# Side-chain replacements in a minibinder against a Nitrospira DsrE family protein

The target was a DsrE family protein from Nitrospira sp.

Target sequence: MHLNASDEKVQRGTLNNIKHLYQELGPQNLTVELVVHGAGLPLLTKRGTTFADELTDLKRTYGVNYTACSNTMKTMQVTREDLISEVGDTVPAMVRLMERQEQGWVYIKP

Starting binder sequence: SMSDFLEDFSSNPGGNVVILILAKNPKVREPFTEFARALREYYRQNGGDPDEEDIELMWAELYEAFREVLREE

This is the structural model for those sequences.
């Protein structure tokens, strides 16, 4: 049993859905921020990610924002330098999710 | 609501990613809001055994809702 394989399926589906949202609506109709926490943090690390090209493309093409959970970074001893350059903020995931909901953002937890 | 969000986060902590969406076009805001609510309810009812085909169908319905509200005629 490989937990990494299960996580990669969810992450693949999430990136595909973000891509499809932008394909259906166009960047003038939505803004997307992807918040990654817990065991998912390797998605945003240089050494752990299997989706580096996809993450770069989504940001370059559509301006998708990536946020890494700073509490998870402390727990896993991941520094900012370990993250891919496309990551913007590093903040506690719960704080960011609460802030965005108060700012009128909708959240989807796949 | 803050209360609903905290309950969702606590009841589904296994998720490792969260998609945050700001609907810049007001026409698509309600479809997004209803989709998000429906998806959260689906996972609360089926979190131990979610059916990927059901999830894919929910996304497809969202895309159809967008086409309906954005029709250029």

All structures and binding effects described here came from computation rather than measurement.

## Round 1

The binder replacements K24I, N25K, R40D and R67H were predicted to impair binding severely. In the parent sequence, loop residues K24 and N25 hydrogen-bonded to target N29, R40 lay against target Y107, and R67 formed a salt bridge with target E24. The variant had no reliable pose, so the responsible change could not be identified.

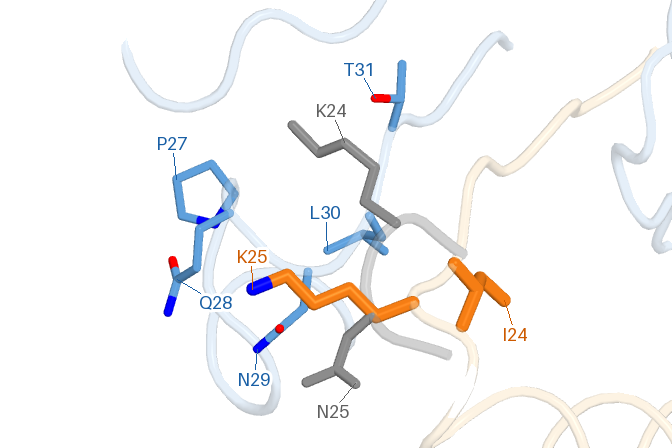
K24I and N25K near target P27 to T31, with the variant laid onto the earlier pose (old side chains gray, new orange, target blue). Here and below, any dashes link polar atoms that lie close in one sampled model; the description keeps to bonds found in a majority of the models.

## Round 2

With L22F, F32V, Y43F and R67F, the design ranked about the same, and the parent sequence was kept. On the binder's strand, F22 retained contact with target W105 and added G104, while F43 in the second helix reached target I108 and K109. V32 lost target L21 and L25, and F67 lost the salt bridge. Either these gains offset the losses or the lost contacts mattered little.

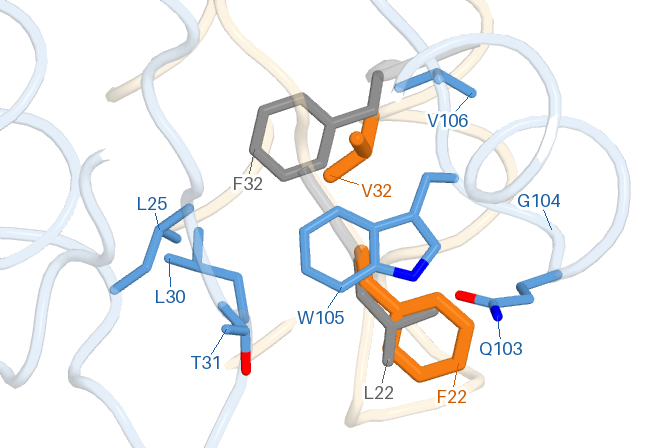
L22F and F32V with target L25, T31, G104, W105 and V106.

## Round 3

L20I, F35G and L70R together ranked far worse. No dependable pose emerged. Binder L20 had sat on the strand among target V35, L97, W105 and Y107, where isoleucine's earlier branching may have fitted poorly. Glycine at 35 also removed the ring that had met target I108 and may have weakened the second helix.

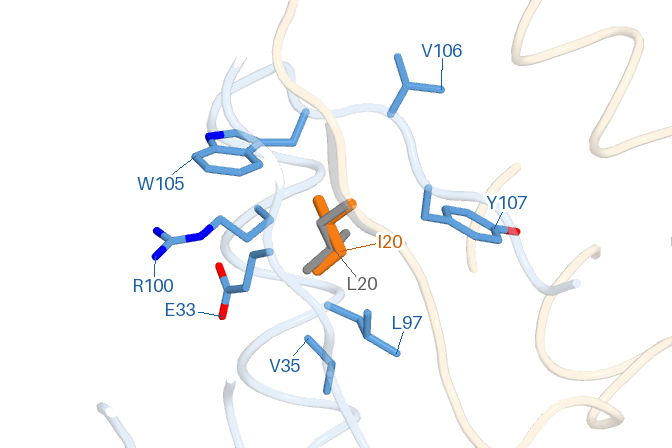
L20I among target E33, V35, L97, R100, W105 and Y107.

## Round 4

The combination of F5I, R40W, Y43W and F66W was expected to hurt substantially. In the binder's first helix, I5 no longer reached target L97 or M98. W40 and W43 failed to hold their predecessors' contacts with target Y107 and P110, and W66 merely preserved those of F66. The larger rings appeared to offer no extra packing.

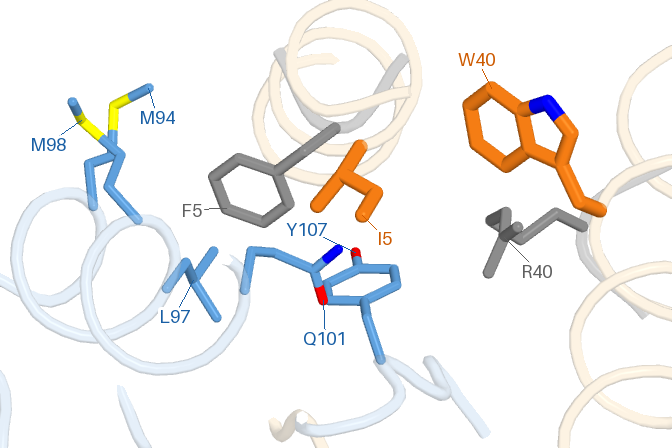
F5I and R40W with target M94, L97, M98, Q101 and Y107.

## Round 5

A much worse ranking followed L20Y, L22Y and T33M. Both binder leucines had contacted target W105 from the strand, whereas T33 only grazed target V106. Bulky tyrosines may have disturbed strand pairing, but no reliable pose was available to show this.

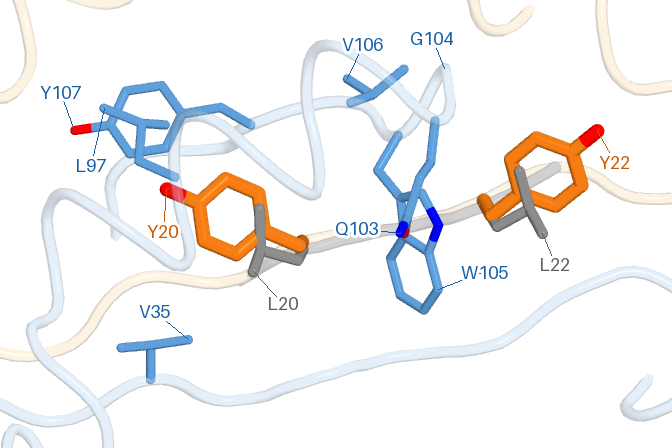
L20Y and L22Y near target V35, L97, W105 and Y107.

## Round 6

M2Q, D8T and A36G were predicted to impair binding. Polar Q2 barely reached target M98, against which methionine had packed, and T8 lost the aspartate's hydrogen bond to target Y107. Binder R40 also left that tyrosine. A looser hold by the first two helices was a plausible cause.

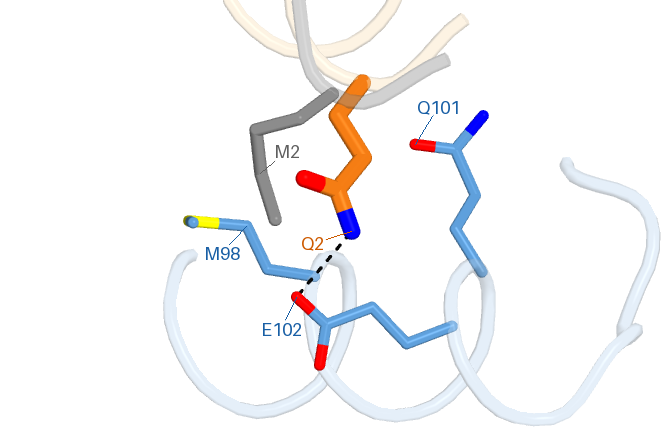
M2Q beside target M98, Q101 and E102.

## Round 7

The variant carrying I21T, R67G and L70N ranked far worse. Its placement on the target was uncertain. Binder I21 had rested against target L30 and I108, a hydrophobic setting probably less suited to threonine. Glycine and asparagine, both poor helix formers, may also have destabilized the third helix.

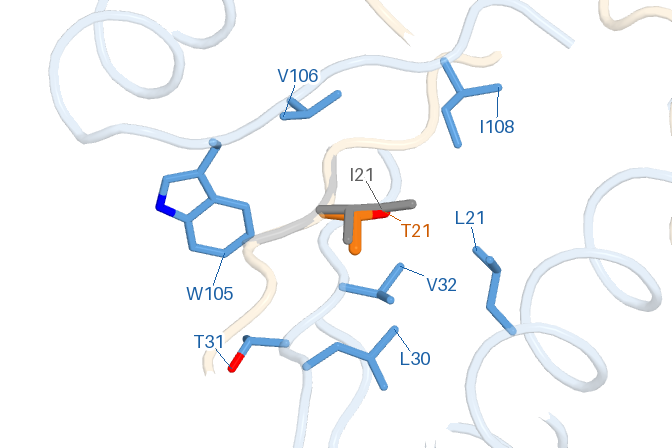
I21T with target L21, L30, V32, V106 and I108.

## Round 8

M2L, N16P, K24P and Y63F were predicted to improve binding greatly, and this variant became the parent sequence. Binder P16 kept the backbone hydrogen bond to target H37 and now packed against that residue too, while nearby P13 and G14 gained backbone bonds to target K109. L2 preserved contact with target M98, and F63 exchanged target E24 for N17.

P24 gave up nearly all the lysine's contacts, so these were evidently dispensable here. The prolines may have stiffened the loops at either end of the strand, although no replacement was tested alone.

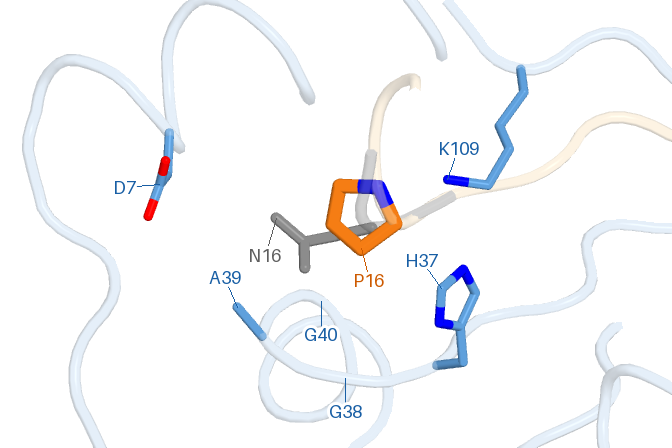
N16P with target H37, G38, A39, G40 and K109.

## Round 9

V18I, L20F, R29V and F32Y were expected to hurt badly. The model found no convincing pose. Binder V18 and L20 had shared the surface formed by target V35, L97 and Y107, and enlarging both may have crowded it. Y32 also added a hydroxyl to a ring that had faced target L21, L25 and I108.

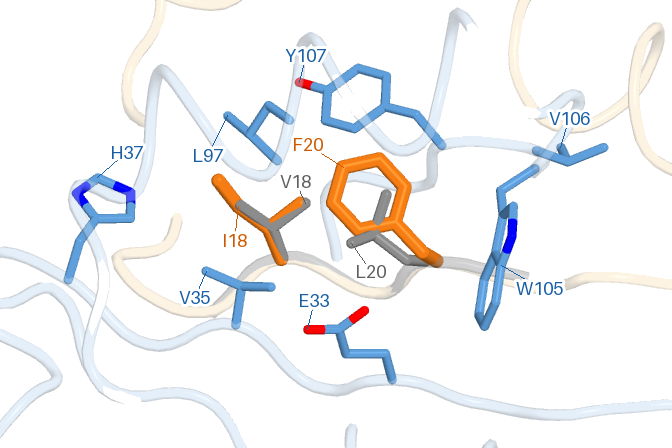
L20F and V18I near target V35, H37, L97, W105 and Y107.

## Round 10

F5M, A36S and E52R ranked better and were carried into the parent sequence. Binder S36 hydrogen-bonded to the backbone of target Y107, which alanine's side chain could not do. M5 covered less of the target than phenylalanine, but neighboring L2 and L6 gained target Q101 and M98, respectively. R52 lost a salt bridge to target K9. The new hydrogen bond and resettled first helix may have outweighed that loss.

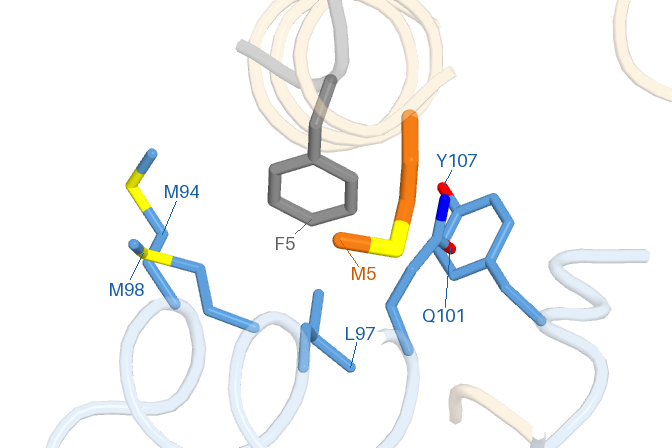
F5M with target M94, L97, M98, Q101 and Y107.

## Round 11

Binding was predicted to suffer with F9E, I19L and P31V. Binder F9 had covered target H37, A93, M94, L97, Y107 and K109. Glutamate hydrogen-bonded to H37 and Y107 but left much of that patch, probably a poor exchange. L19 added target T14 and I18, and position 31 stayed out of steady contact.

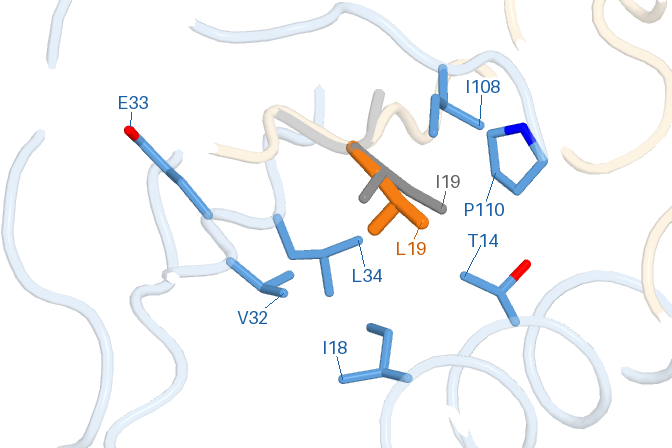
I19L with target T14, I18, L34, I108 and P110.

## Round 12

L2Y, S10P and L20Y ranked far worse. Binder Y20 gained hydrogen bonds to target L97 and Q101 but lost target V35, and Y2 bonded to target E102. Meanwhile, binder D8 lost target Y107. Proline may have distorted the first helix, or Y20 may have displaced it; the added hydrogen bonds did not compensate.

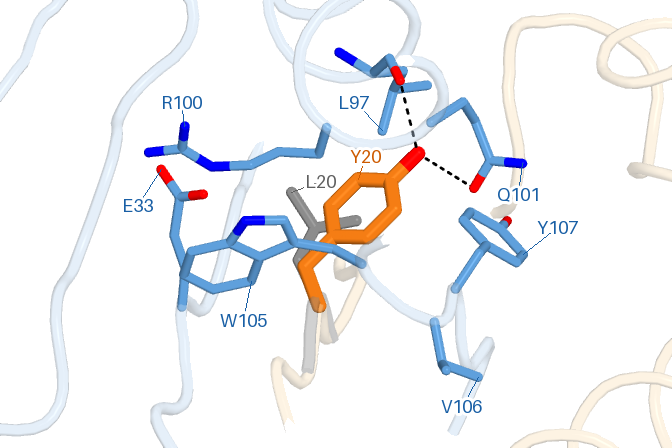
L20Y with target E33, L97, R100, Q101, W105 and Y107.

## Round 13

Introducing S1A, M5D, D8R and N12F was expected to hurt. Binder positions 1, 5 and 8 all lost steady contact, having engaged target L97, Q101 and Y107 between them. F12 still touched target K109 but lacked the earlier hydrogen bond. Charged D5 was probably ill suited to the surface methionine had covered.

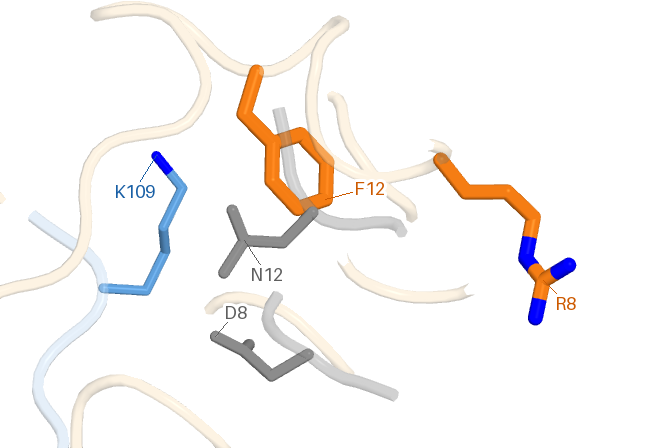
N12F and D8R near target K109, with the old binder laid onto the new pose.

## Round 14

A large impairment of binding was predicted for I21L, F35L, S36N and E56D. Binder L21 kept its strand pairing and added target L30, and position 56 remained peripheral. However, L35 only brushed target I108, and N36 lacked the serine's bond to target Y107. The second helix thus appeared less well anchored.

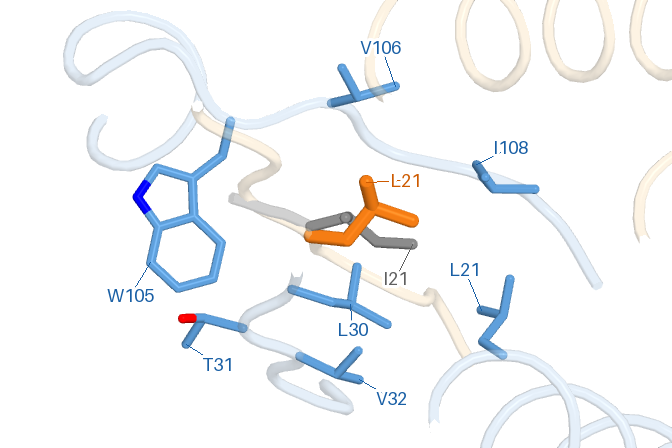
I21L with target L21, L30, V32, V106 and I108.

## Round 15

The set M5F, F9M, I19L and I21V ranked worse. Binder L19 and V21 preserved the strand's backbone bonds, and F5 regained target M94 and M98. M9, however, lost target A93, Y107 and K109, while binder D8 lost its bond to target Y107. Methionine seemed an incomplete substitute for the ring at position 9.

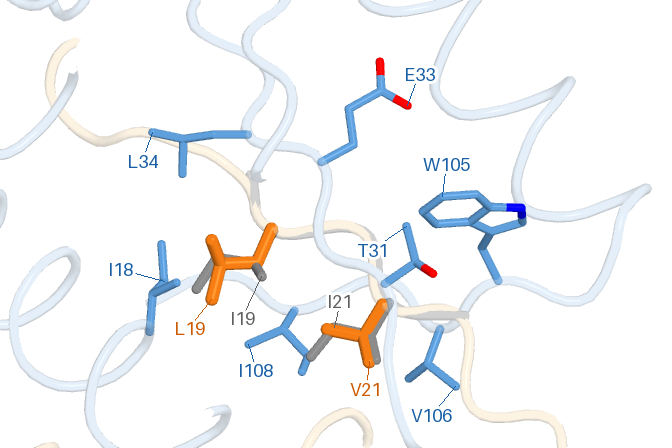
I19L and I21V with target I18, L34, V106 and I108.

## Round 16

F9M, G15I and L22R were likewise expected to hurt. Binder M9 again covered less surface than phenylalanine. I15 touched target D7, V10 and Q11 but lost glycine's backbone bond to target P110, perhaps because the loop needed glycine's flexibility. R22 reproduced the leucine's contacts.

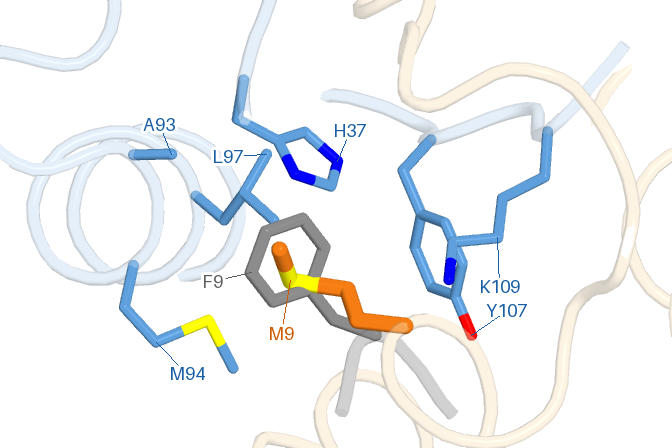
F9M with target H37, A93, M94, L97, Y107 and K109.

## Round 17

After D8S, G14F and S36N, the design ranked far worse. Binder S8 lost the hydrogen bond to target Y107, and F9 also withdrew from that residue. F14 in the loop found little to pack against. N36 kept the bond to the target backbone this time, so loss of that bond could not explain both asparagine variants.

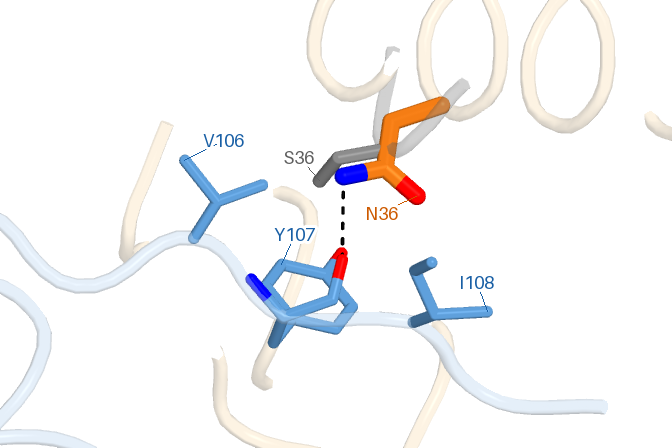
S36N beside target V106, Y107 and I108.

## Round 18

L20E, S36T, R52K and F63M were predicted to impair binding sharply. Binder E20 placed a negative charge beside target E33 and lost target Y107, while K52 approached the positively charged target K9. T36 traded its hydrogen bond for contact with target I108, and M63 exchanged target N17 for E24. Charge repulsion probably contributed.

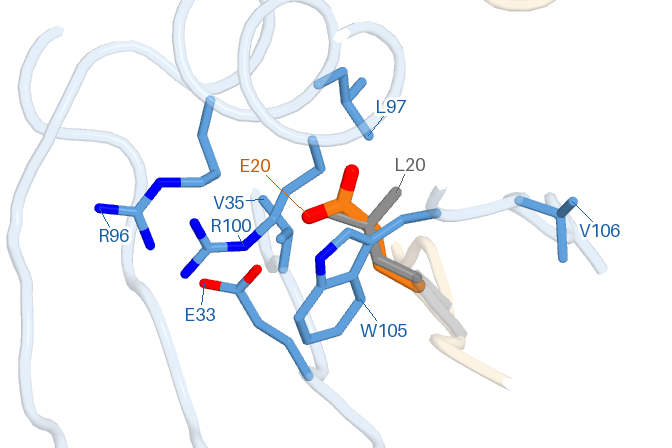
L20E with target E33, V35, L97, R100 and W105.

## Round 19

P16M, I21Y and P24Y ranked far worse. The pose shifted, and the binder's strand slipped by one residue: G15 took over the bond to target H37, V17 paired with target V35, and Y21 with target T31. M16 swung toward target T14, L34 and L43. Its new contacts apparently did not make up for the altered register.

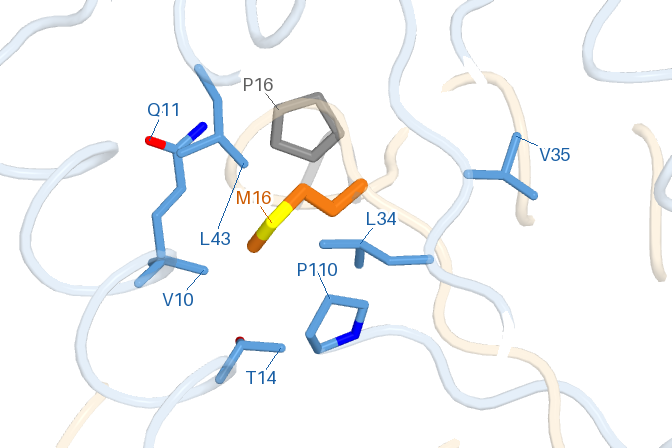
P16M with target V10, Q11, T14, L34, L43 and P110.

## What the predictions favored

The best design came from round 10 and ranked far better than the start, with a confidently predicted interface. It carried M2L, F5M, N16P, K24P, A36S, E52R and Y63F.

Final binder sequence: SLSDMLEDFSSNPGGPVVILILAPNPKVREPFTEFSRALREYYRQNGGDPDREDIELMWAELFEAFREVLREE

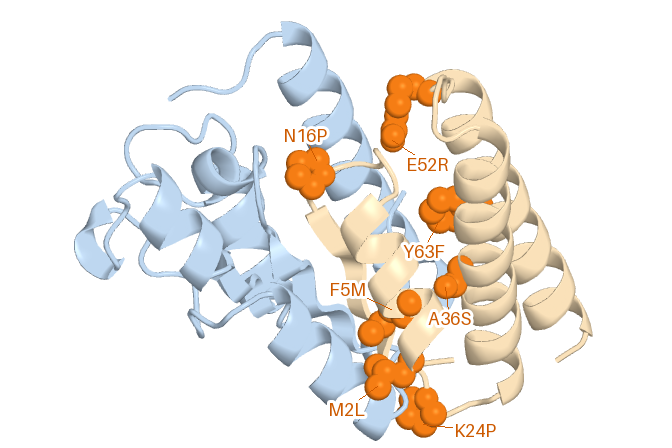
The final complex, with the target pale blue, the binder pale orange and side chains that differ from the start as orange spheres.

Because replacements always came in groups, preferences at single positions remained inferences. The predictions favored a binder strand at positions 17 to 22, paired with target T31 to V35 on one side and V106 to I108 on the other. Its side chains were aliphatic, and every variant that replaced L20, whether with an isomer, a ring or a charge, ranked far worse. The flanking loops did best with G15, P16 and P24.

In the binder's first helix, the predictions favored hydrophobic L2, M5 and L6 and aromatic F9 over target M94, L97 and M98, with D8 bonding to target Y107. In the other helices, they favored F35 against target I108, a small hydrogen-bonding S36 at the backbone of target Y107, and F63 and F66 near target L21. Salt bridges from binder positions 52 and 67 appeared dispensable. The changes to avoid were charges at binder positions 5, 9 and 20, glycine within the helices, and bulky replacements that might crowd the strand or shift its register.